This worked example concerns the RNase H type-1 domain-containing protein, whose family cuts the RNA strand of RNA–DNA hybrids. The site is a chemical patchwork. Greasy side chains on exposed strands lie beside a small polar loop, and a helical region adds a proline, a valine and several lysines. A binder has to cover the greasy parts with matching surface, satisfy the polar backbone of the loop, and cope with the positive charge nearby. The structures and the changes in binding described here come from a computational model; none was measured in a laboratory.

The target sequence, which may be one domain of a longer protein, is: MKVYTDGSGNGKVCYVTADGRVRIKEYENVTNNEAEYLAVLLAVKELKGNLDVYSDSQLVVQQLNRKWSIRKDRLRKYAEMIWKHCEHRRVRFYWIPREKNPAGKVLG

The binder is a nanobody, a single antibody domain that reaches its target mainly through three loops, CDR1, CDR2 and CDR3. The starting sequence is: QVQLQESGGGLVQAGGSLRLSCAASGNISSIVWMGWYRQAPGKEREFVAGILVEILDPADSVKGRFTISRDNAKNTVYLQMNSLKPEDTAVYYCAAFDLREMKTYWGQGTQVTVSS

Folding the sequences together gives this model.
């Protein structure tokens, strides 16, 4: 299942799925990078089965694919939670350009 | 507040083609997803194809045989079904997600029957 995620520095995060499911949640006191991570966490936590996860954050995608180190403690904790929810299934993380991310259109 | 009207279903022989249409009306300015689900007797409803904003996503089971498209001027989504098989026999439902209400609207469904 394809799922598109987006997070904003104002604390709004969302995921949208190819089969038409939409989820929006707000968090207080988060950075833009934290919001991007929380959008992915929300998706893998709530959606079951094999996922292809799309984000327009290079940092999140490269860190979740273990290509880049994670120096900030809060981001590392989010990544660990995401990896935990991905156990026993296939979850892939892909980068997409912002202009092609439909989740960004949902958030506005 | 959103109405979906399907059309184009019917009986077709295996290997044939059909084009389903779904016209949306009412308060449609906040629709961000439109698509098709199908339900065969004794089975759960399954995703067929959708348009999320401008991204076209067919389900893997129909990839290469079914094509989804949209006519924004008519607020209509089409499902072109080619190389039909008896296992494609189902009721096909149009669906639309409205962002303002956070709600999925469903059509009444249109029967597609593929004879061998």
């Amino acid at each position: 299942m394809k799922v598109y995620t987006d997070g904003s520095g104002n604390g709004k995060v969302c995921y949208v799925t190819a089969d038409g499911r939409v989820r929006i949640k707000e968090y207080e006191n988060v950075t833009n990078n934290e919001a991007e991570y929380l959008a992915v966490l929300l998706a893998v936590k709530e959606l079951k089965g094999n996922l292809d996860v799309y984000s327009d954050s290079q940092l999140v995608v490269q860190q979740l694919n273990r290509k880049w180190s994670i120096r900030k403690d809060r981001l590392r904790k989010y990544a660990e939670m995401i990896w935990k929810h991905c156990e026993h299934r296939r979850v892939r993380f892909y980068w997409i350009p912002r202009e092609k991310n439909p989740a960004g259109k949902v958030l506005g | 507040q959103v109405q979906l009207q399907e059309s184009g279903g019917g009986l077709v022989q295996a290997g044939g083609s059909l084009r389903l249409s779904c016209a949306a009306s009412g308060n449609i300015s906040s629709i961000v997803w439109m698509g098709w689900y199908r339900q065969a007797p004794g089975k759960e409803r399954e995703f067929v194809a959708g348009i999320l904003v401008e991204i076209l996503d067919p389900a893997d089971s129909v990839k290469g045989r079914f094509t989804i498209s949209r006519d924004n001027a008519k607020n209509t989504v089409y499902l072109q079904m080619n190389s039909l098989k008896p296992e494609d026999t189902a009721v096909y439902y149009c669906a639309a997600f409205d962002l303002r209400e956070m709600k999925t609207y469903w059509g009444q469904g249109t029967q597609v029957t593929v004879s061998s």

Residues are numbered sequentially along each chain. In the starting model, binder W33 in CDR1 hydrogen-bonded through its side chain to the backbone of target A18 and packed against D19 and G20. From the framework, Y37 hydrogen-bonded to the backbone of D19, and F47 lay against A18 and D19.

CDR2 supplied the broadest contact. L52 touched Y4, V16 and P102; V53 met P102 and K105; I55 met Y4 and P102; and D57 formed a salt bridge with K2 while packing on A18. In CDR3, F97 and M102 rested on V22, and L99 on V106. This was the first working design, and each step below made one edit to the working design of the moment.

**Step 1: L56P**

The edit L56P replaced a leucine in CDR2 with proline. The modelled interface deteriorated greatly, and the working design stayed as it was. L56 had made no steady contact with the target, so the loss cannot be put down to a missing partner. With P56, the model could not place the binder reliably. Proline restricts the backbone, and a likely reason is that it disturbed the loop carrying the neighbouring contact residues I55 and D57.

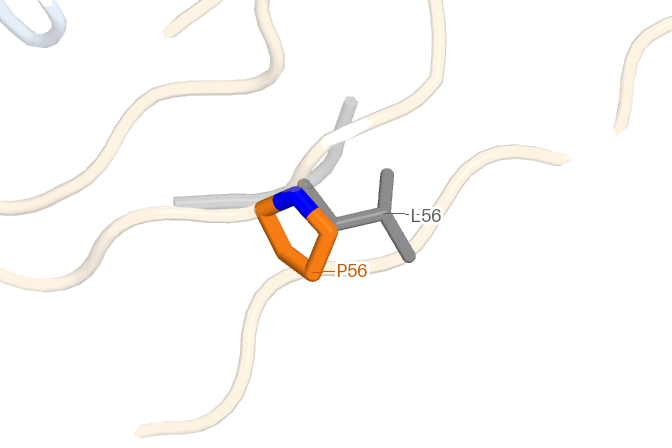
Close-up of L56P, with the old side chain in gray and the new one in orange; target residues would be blue, but none is close enough to be drawn. Throughout, dashed lines are the polar contacts of just the one model drawn; the text counts only contacts that most of the models share.

**Step 2: G50M**

Next, G50M put a long, flexible side chain where CDR2 had a glycine. Predicted binding was far weaker, so G50 was kept. The glycine had only grazed target A18, but it sat close to the loop formed by A18 and D19. The methionine variant gave no dependable placement. Glycine has no side chain, and the space beside the target may simply have been too tight for one as large as methionine's.

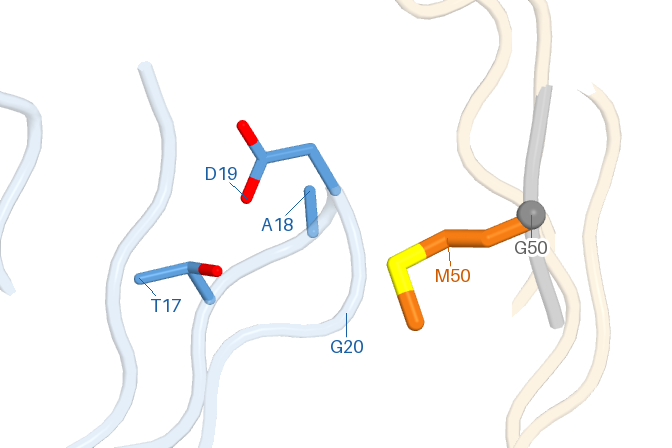
Close-up of G50M, with the variant laid onto the earlier design's pose and target residues T17, A18, D19 and G20 shown.

**Step 3: D57P**

The edit D57P exchanged an acidic CDR2 residue for proline. It is expected to reduce affinity severely, and the working design kept its aspartate. D57 had paired its negative charge with the positive charge of target K2 and had also packed on A18. Proline can offer neither a charge nor a side-chain hydrogen bond, and the model found no trustworthy arrangement for P57. Loss of polar character and added backbone stiffness are both plausible causes, and this edit alone cannot separate them.

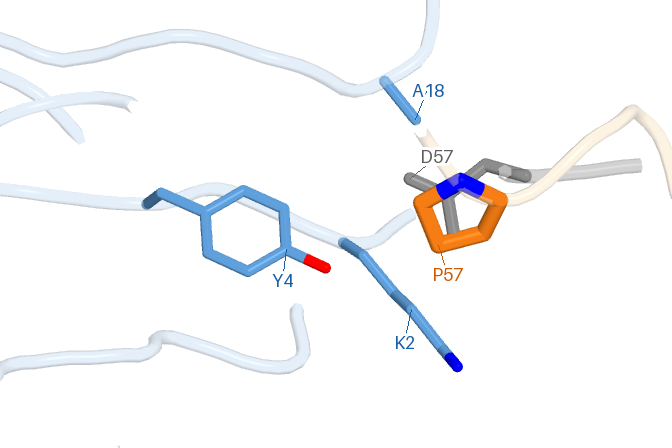
Close-up of D57P, with target residues K2, Y4 and A18 shown.

**Step 4: L52V**

L52V trimmed a central CDR2 side chain while keeping it greasy. The modelled interface deteriorated, though without collapsing, and L52 remained. The leucine had touched Y4, V16 and P102 on the target. The shorter valine held on to V16 and P102 but lost Y4. Elsewhere, binder V32 picked up a contact with V106, which evidently did not make up the difference. The likely reason is size: valine is too short to cover the whole greasy patch.

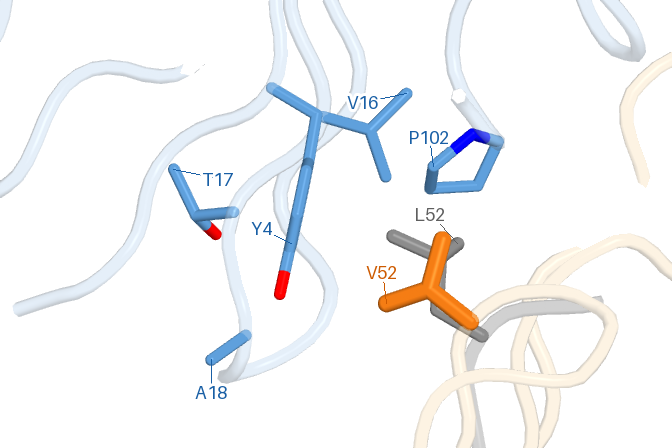
Close-up of L52V, with target residues Y4, V16, T17, A18 and P102 shown.

**Step 5: W33Y**

In CDR1, W33Y swapped one aromatic residue for another that can also form hydrogen bonds. Predicted binding was much weaker, and the tryptophan was retained. W33 had combined a side-chain hydrogen bond to the backbone of A18 with packing on D19 and G20. Tyrosine has the same general abilities, yet the model lost its confident placement. The smaller ring system probably could not reproduce both parts of the tryptophan's role from this position.

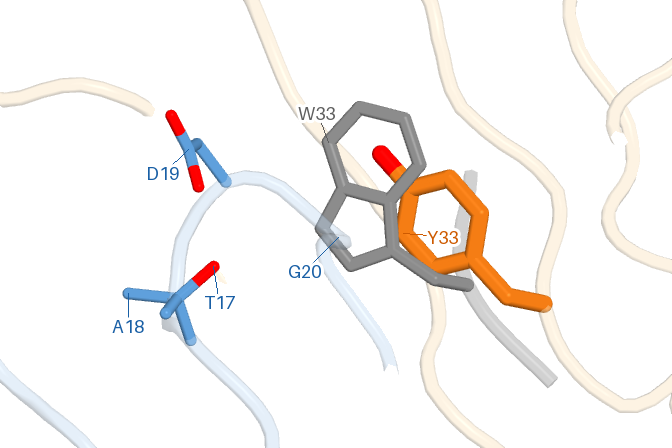
Close-up of W33Y, with target residues T17, A18, D19 and G20 shown.

**Step 6: W33F**

W33F kept an aromatic ring at the same CDR1 position but removed the polar group. The modelled interface suffered a large loss, and W33 stayed in the working design. Phenylalanine could in principle still lie against D19 and G20, but its side chain cannot hydrogen-bond to the backbone of A18. No reliable pose emerged. The missing hydrogen bond is a reasonable explanation, along with the smaller ring.

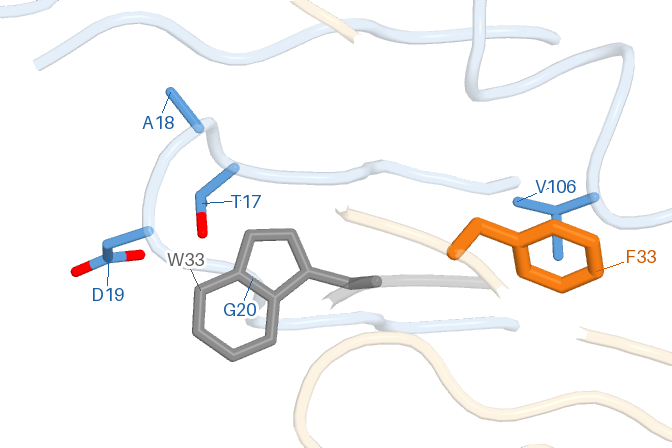
Close-up of W33F, with target residues T17, A18, D19, G20 and V106 shown.

**Step 7: L52P**

Returning to CDR2, L52P replaced the central leucine with proline. This edit is expected to reduce affinity drastically, and it was not carried forward. The leucine's contacts with Y4, V16 and P102 could not be traced in the variant, because the model did not settle on a binding arrangement. Proline is greasy but compact and rigid, so it probably neither filled the leucine's space nor suited the loop.

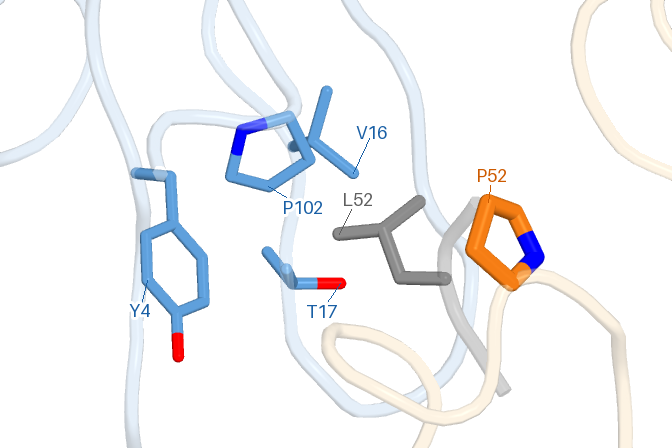
Close-up of L52P, with target residues Y4, V16, T17 and P102 shown.

**Step 8: L52D**

L52D placed a negative charge at that same position. Predicted binding fell sharply, and the working design kept L52. The surroundings here were the ring of Y4, the side chain of V16 and the proline P102, none of which carries a charge to pair with an aspartate. The model gave no firm position for D52. Burying a charged group against such a greasy surface is costly, which probably accounts for much of the loss.

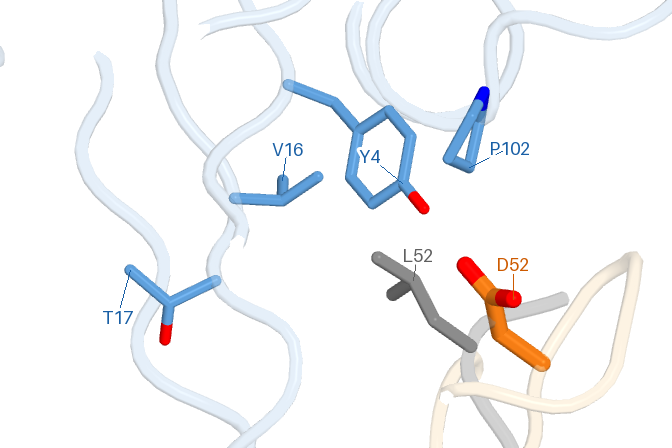
Close-up of L52D, with the variant laid onto the earlier design's pose and target residues Y4, V16, T17 and P102 shown.

**Step 9: W33Q**

W33Q exchanged the CDR1 tryptophan for glutamine, which is polar but has no ring. The modelled interface deteriorated heavily, and W33 was kept. Glutamine can hydrogen-bond, so a link to the backbone of A18 was conceivable, but it lacks the broad aromatic surface that had covered D19 and G20. The model could not dock the variant with confidence. Hydrogen-bonding ability without that surface was apparently not enough.

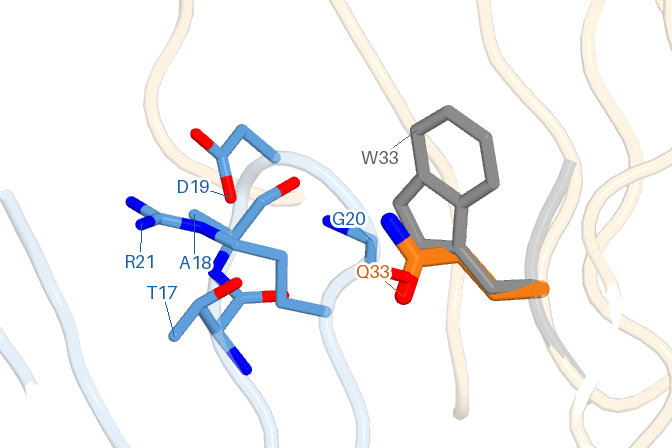
Close-up of W33Q, with the variant laid onto the earlier design's pose and target residues T17, A18, D19, G20 and R21 shown.

**Step 10: D57Q**

D57Q removed the negative charge from this CDR2 position but left a polar side chain. Predicted binding was stronger, and Q57 entered the working design. The salt bridge to K2 disappeared. In its place came a hydrogen bond to Y4, while the packing on A18 survived. Nearby, binder I55 lost its contact with Y4. A neutral polar side chain may suit the tyrosine better than a charged one, though the contacts alone, with one salt bridge lost, do not fully explain the gain.

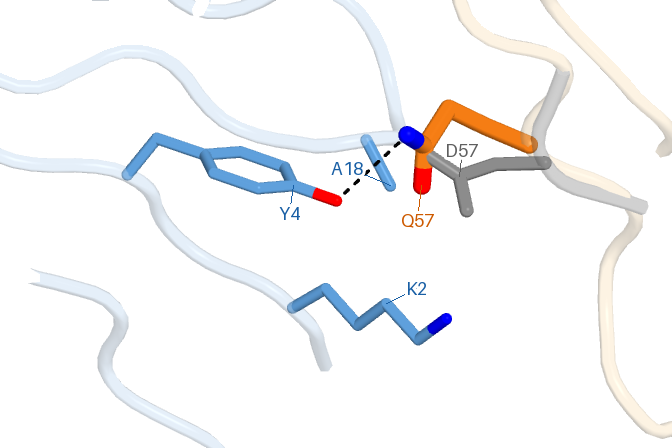
Close-up of D57Q, with target residues K2, Y4 and A18 shown.

**Step 11: V32I**

In CDR1, V32I lengthened a greasy side chain by one carbon. This edit is expected to enhance affinity, and I32 joined Q57 in the working design. V32 had packed on target V106. I32 made only light contact with V106 and V22, so the visible contacts do not account for the improvement. The extra greasy surface near two valines is at least chemically compatible with the site.

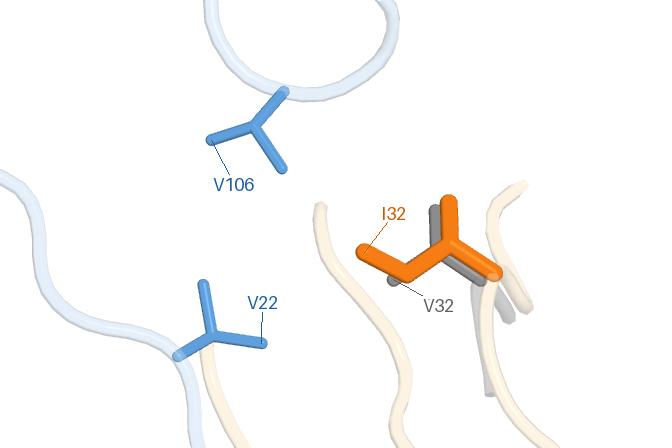
Close-up of V32I, with target residues V22 and V106 shown.

**Step 12: L52Y**

L52Y introduced a large aromatic side chain with a polar end at the centre of CDR2. The modelled interface became far worse, and the leucine stayed. This variant did keep a readable set of contacts: Y52 packed on V16, T17 and P102 and hydrogen-bonded to the backbone of T17. Binder I55 gained K100, and Q57 gained packing on Y4. Against that, position 52 lost Y4 and V53 lost P102. Tyrosine's bulk may have shifted the loop, but the contact changes do not explain so large a penalty.

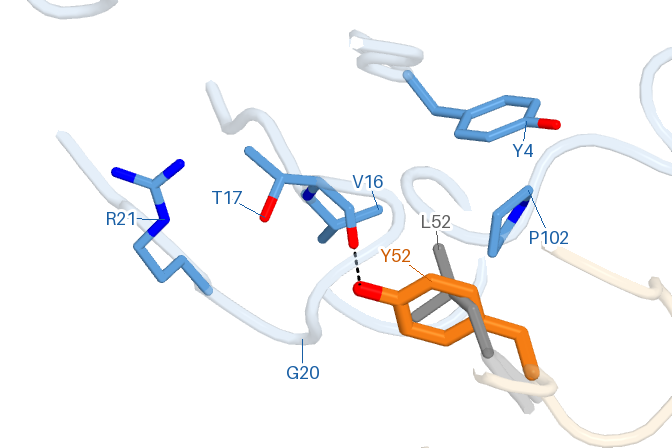
Close-up of L52Y, with target residues Y4, V16, T17, G20, R21 and P102 shown.

**Step 13: L52R**

L52R put a long, positively charged side chain in the same place. Predicted binding was far weaker, and L52 was retained. The leucine had matched Y4, V16 and P102 by greasy contact. Arginine has the length to reach them but carries a charge with no acidic partner among them, and the model offered no dependable pose. The cost of setting that charge against a greasy patch is the likeliest reason.

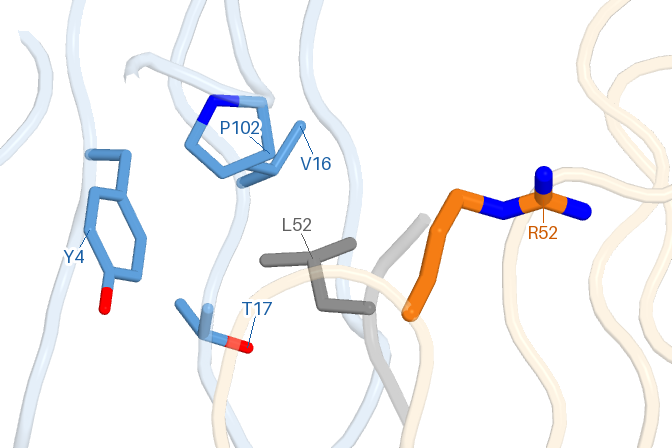
Close-up of L52R, with the variant laid onto the earlier design's pose and target residues Y4, V16, T17 and P102 shown.

**Step 14: I55R**

Further along CDR2, I55R replaced a greasy, branched side chain with arginine. It is expected to reduce affinity by a wide margin, so I55 remained. In the working design, I55 packed on P102, with the lysines K100 and K105 in the same region of the target. The model found no convincing placement for R55. Losing a greasy contact while adding positive charge near lysines would plausibly be unfavourable on both counts.

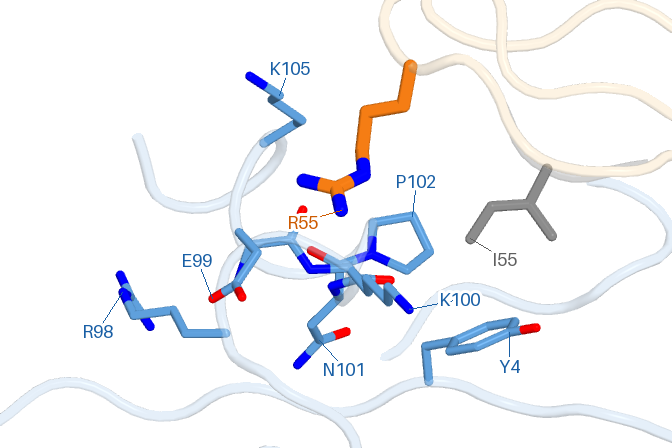
Close-up of I55R, with the variant laid onto the earlier design's pose and target residues Y4, R98, E99, K100, N101, P102 and K105 shown.

**Step 15: Q57H**

Q57H substituted a ring-bearing polar residue for the glutamine in CDR2. The modelled interface improved, and H57 replaced Q57 in the working design. The hydrogen bond to Y4 and the packing on A18 were both kept. H57 also packed on K2 and Y4, and binder I55 regained its contact with Y4. Histidine pairs hydrogen-bonding ability with a flat aromatic ring, which probably let it cover more of this corner than glutamine did.

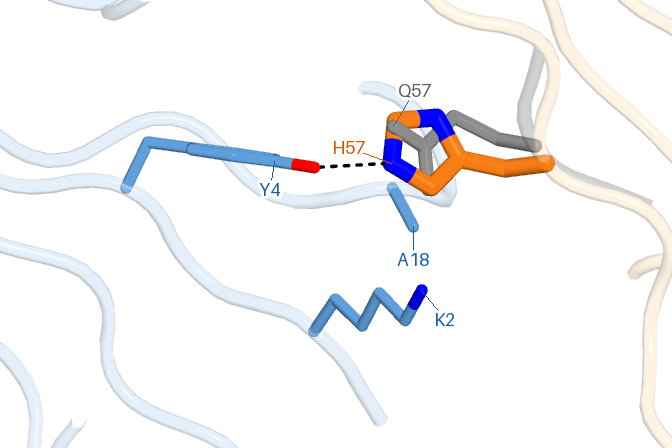
Close-up of Q57H, with target residues K2, Y4 and A18 shown.

**Step 16: L52G**

L52G stripped the central CDR2 position of its side chain. Predicted binding dropped by a large amount, and the working design kept its leucine. Without a side chain, nothing at position 52 could fill the space against Y4, V16 and P102, and the model no longer placed the binder reliably. The lost greasy surface is the simplest explanation, perhaps aided by glycine's looser backbone.

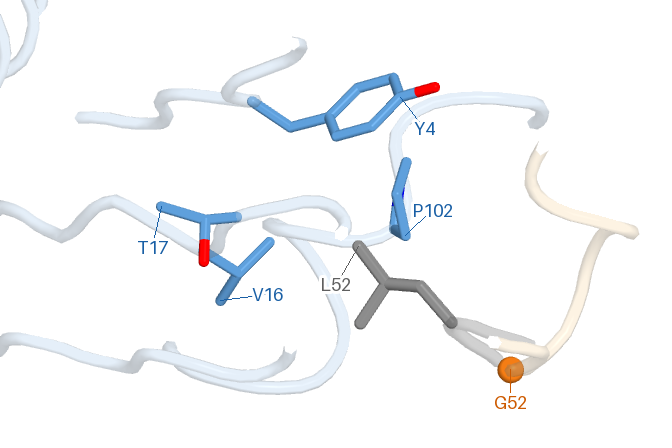
Close-up of L52G, with the variant laid onto the earlier design's pose and target residues Y4, V16, T17 and P102 shown.

**Step 17: L99F**

In CDR3, L99F traded a leucine for a larger aromatic residue. The modelled interface deteriorated, and L99 was kept. Both side chains packed on target V106, so the listed contact was unchanged and does not explain the result. The flat, rigid ring may fit less well beside V106 than the leucine, but that is only a suggestion.

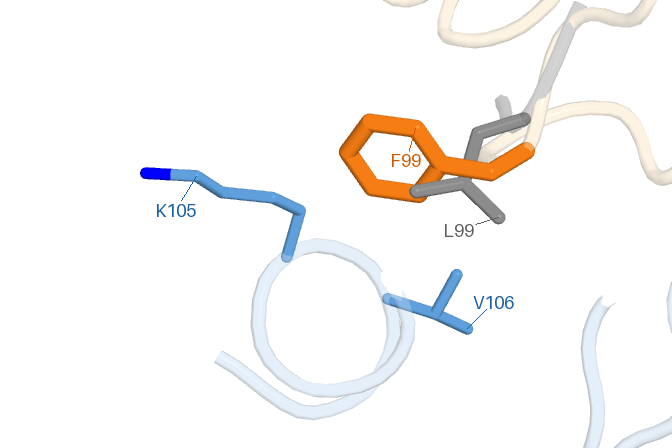
Close-up of L99F, with target residues K105 and V106 shown.

**The overall best design**

The best design was the one reached at step 15, carrying V32I and D57H relative to the start. Its predicted binding is far stronger than the starting design's, and the model placed it with confidence. Its sequence is: QVQLQESGGGLVQAGGSLRLSCAASGNISSIIWMGWYRQAPGKEREFVAGILVEILHPADSVKGRFTISRDNAKNTVYLQMNSLKPEDTAVYYCAAFDLREMKTYWGQGTQVTVSS

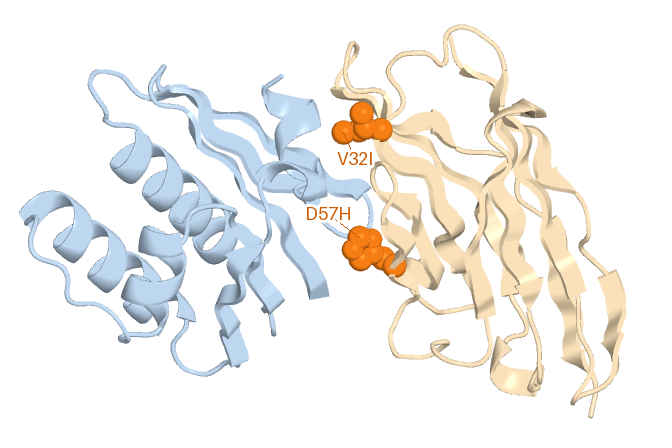
The whole final complex, with the target in pale blue, the binder in pale orange, and the side chains that differ from the start as orange spheres.

**What this target wants from a binder**

The predictions favor a binder that treats this site as three linked surfaces. At the loop of A18 and D19, they favor tryptophan at position 33, which joins a hydrogen bond to the backbone of A18 with broad packing on D19 and G20. Tyrosine, phenylalanine and glutamine each offered only part of that combination or a smaller version of it, and all fared far worse. Y37 and F47 support the same loop, but neither was varied, so their importance is inferred from contacts alone.

On the greasy patch of Y4, V16 and P102, the predictions favor leucine at position 52. Valine was the mildest loss; proline, glycine, aspartate, arginine and tyrosine were all much worse. Greasy character, adequate length and a moderate shape appear to matter together, and the tyrosine result warns that keeping many contacts does not guarantee strong predicted binding. Position 55 also appears to want a greasy side chain rather than a positive charge, though only arginine was tried there.

Beside K2 and Y4, position 57 favors a neutral or ring-bearing polar side chain. Glutamine improved on aspartate, and histidine improved on glutamine, so the salt bridge to K2 was not essential in the model. Proline there was strongly disfavored. Near V22 and V106, isoleucine at position 32 and leucine at position 99 were preferred to the single alternatives compared with them, for reasons the contacts leave unclear.

Finally, the predictions advise against disturbing the CDR2 loop itself. Proline was heavily penalized at 52, 56 and 57, and so was methionine in place of G50, even though L56 and G50 contributed little direct contact. A residue can matter because it lets its neighbours reach the target.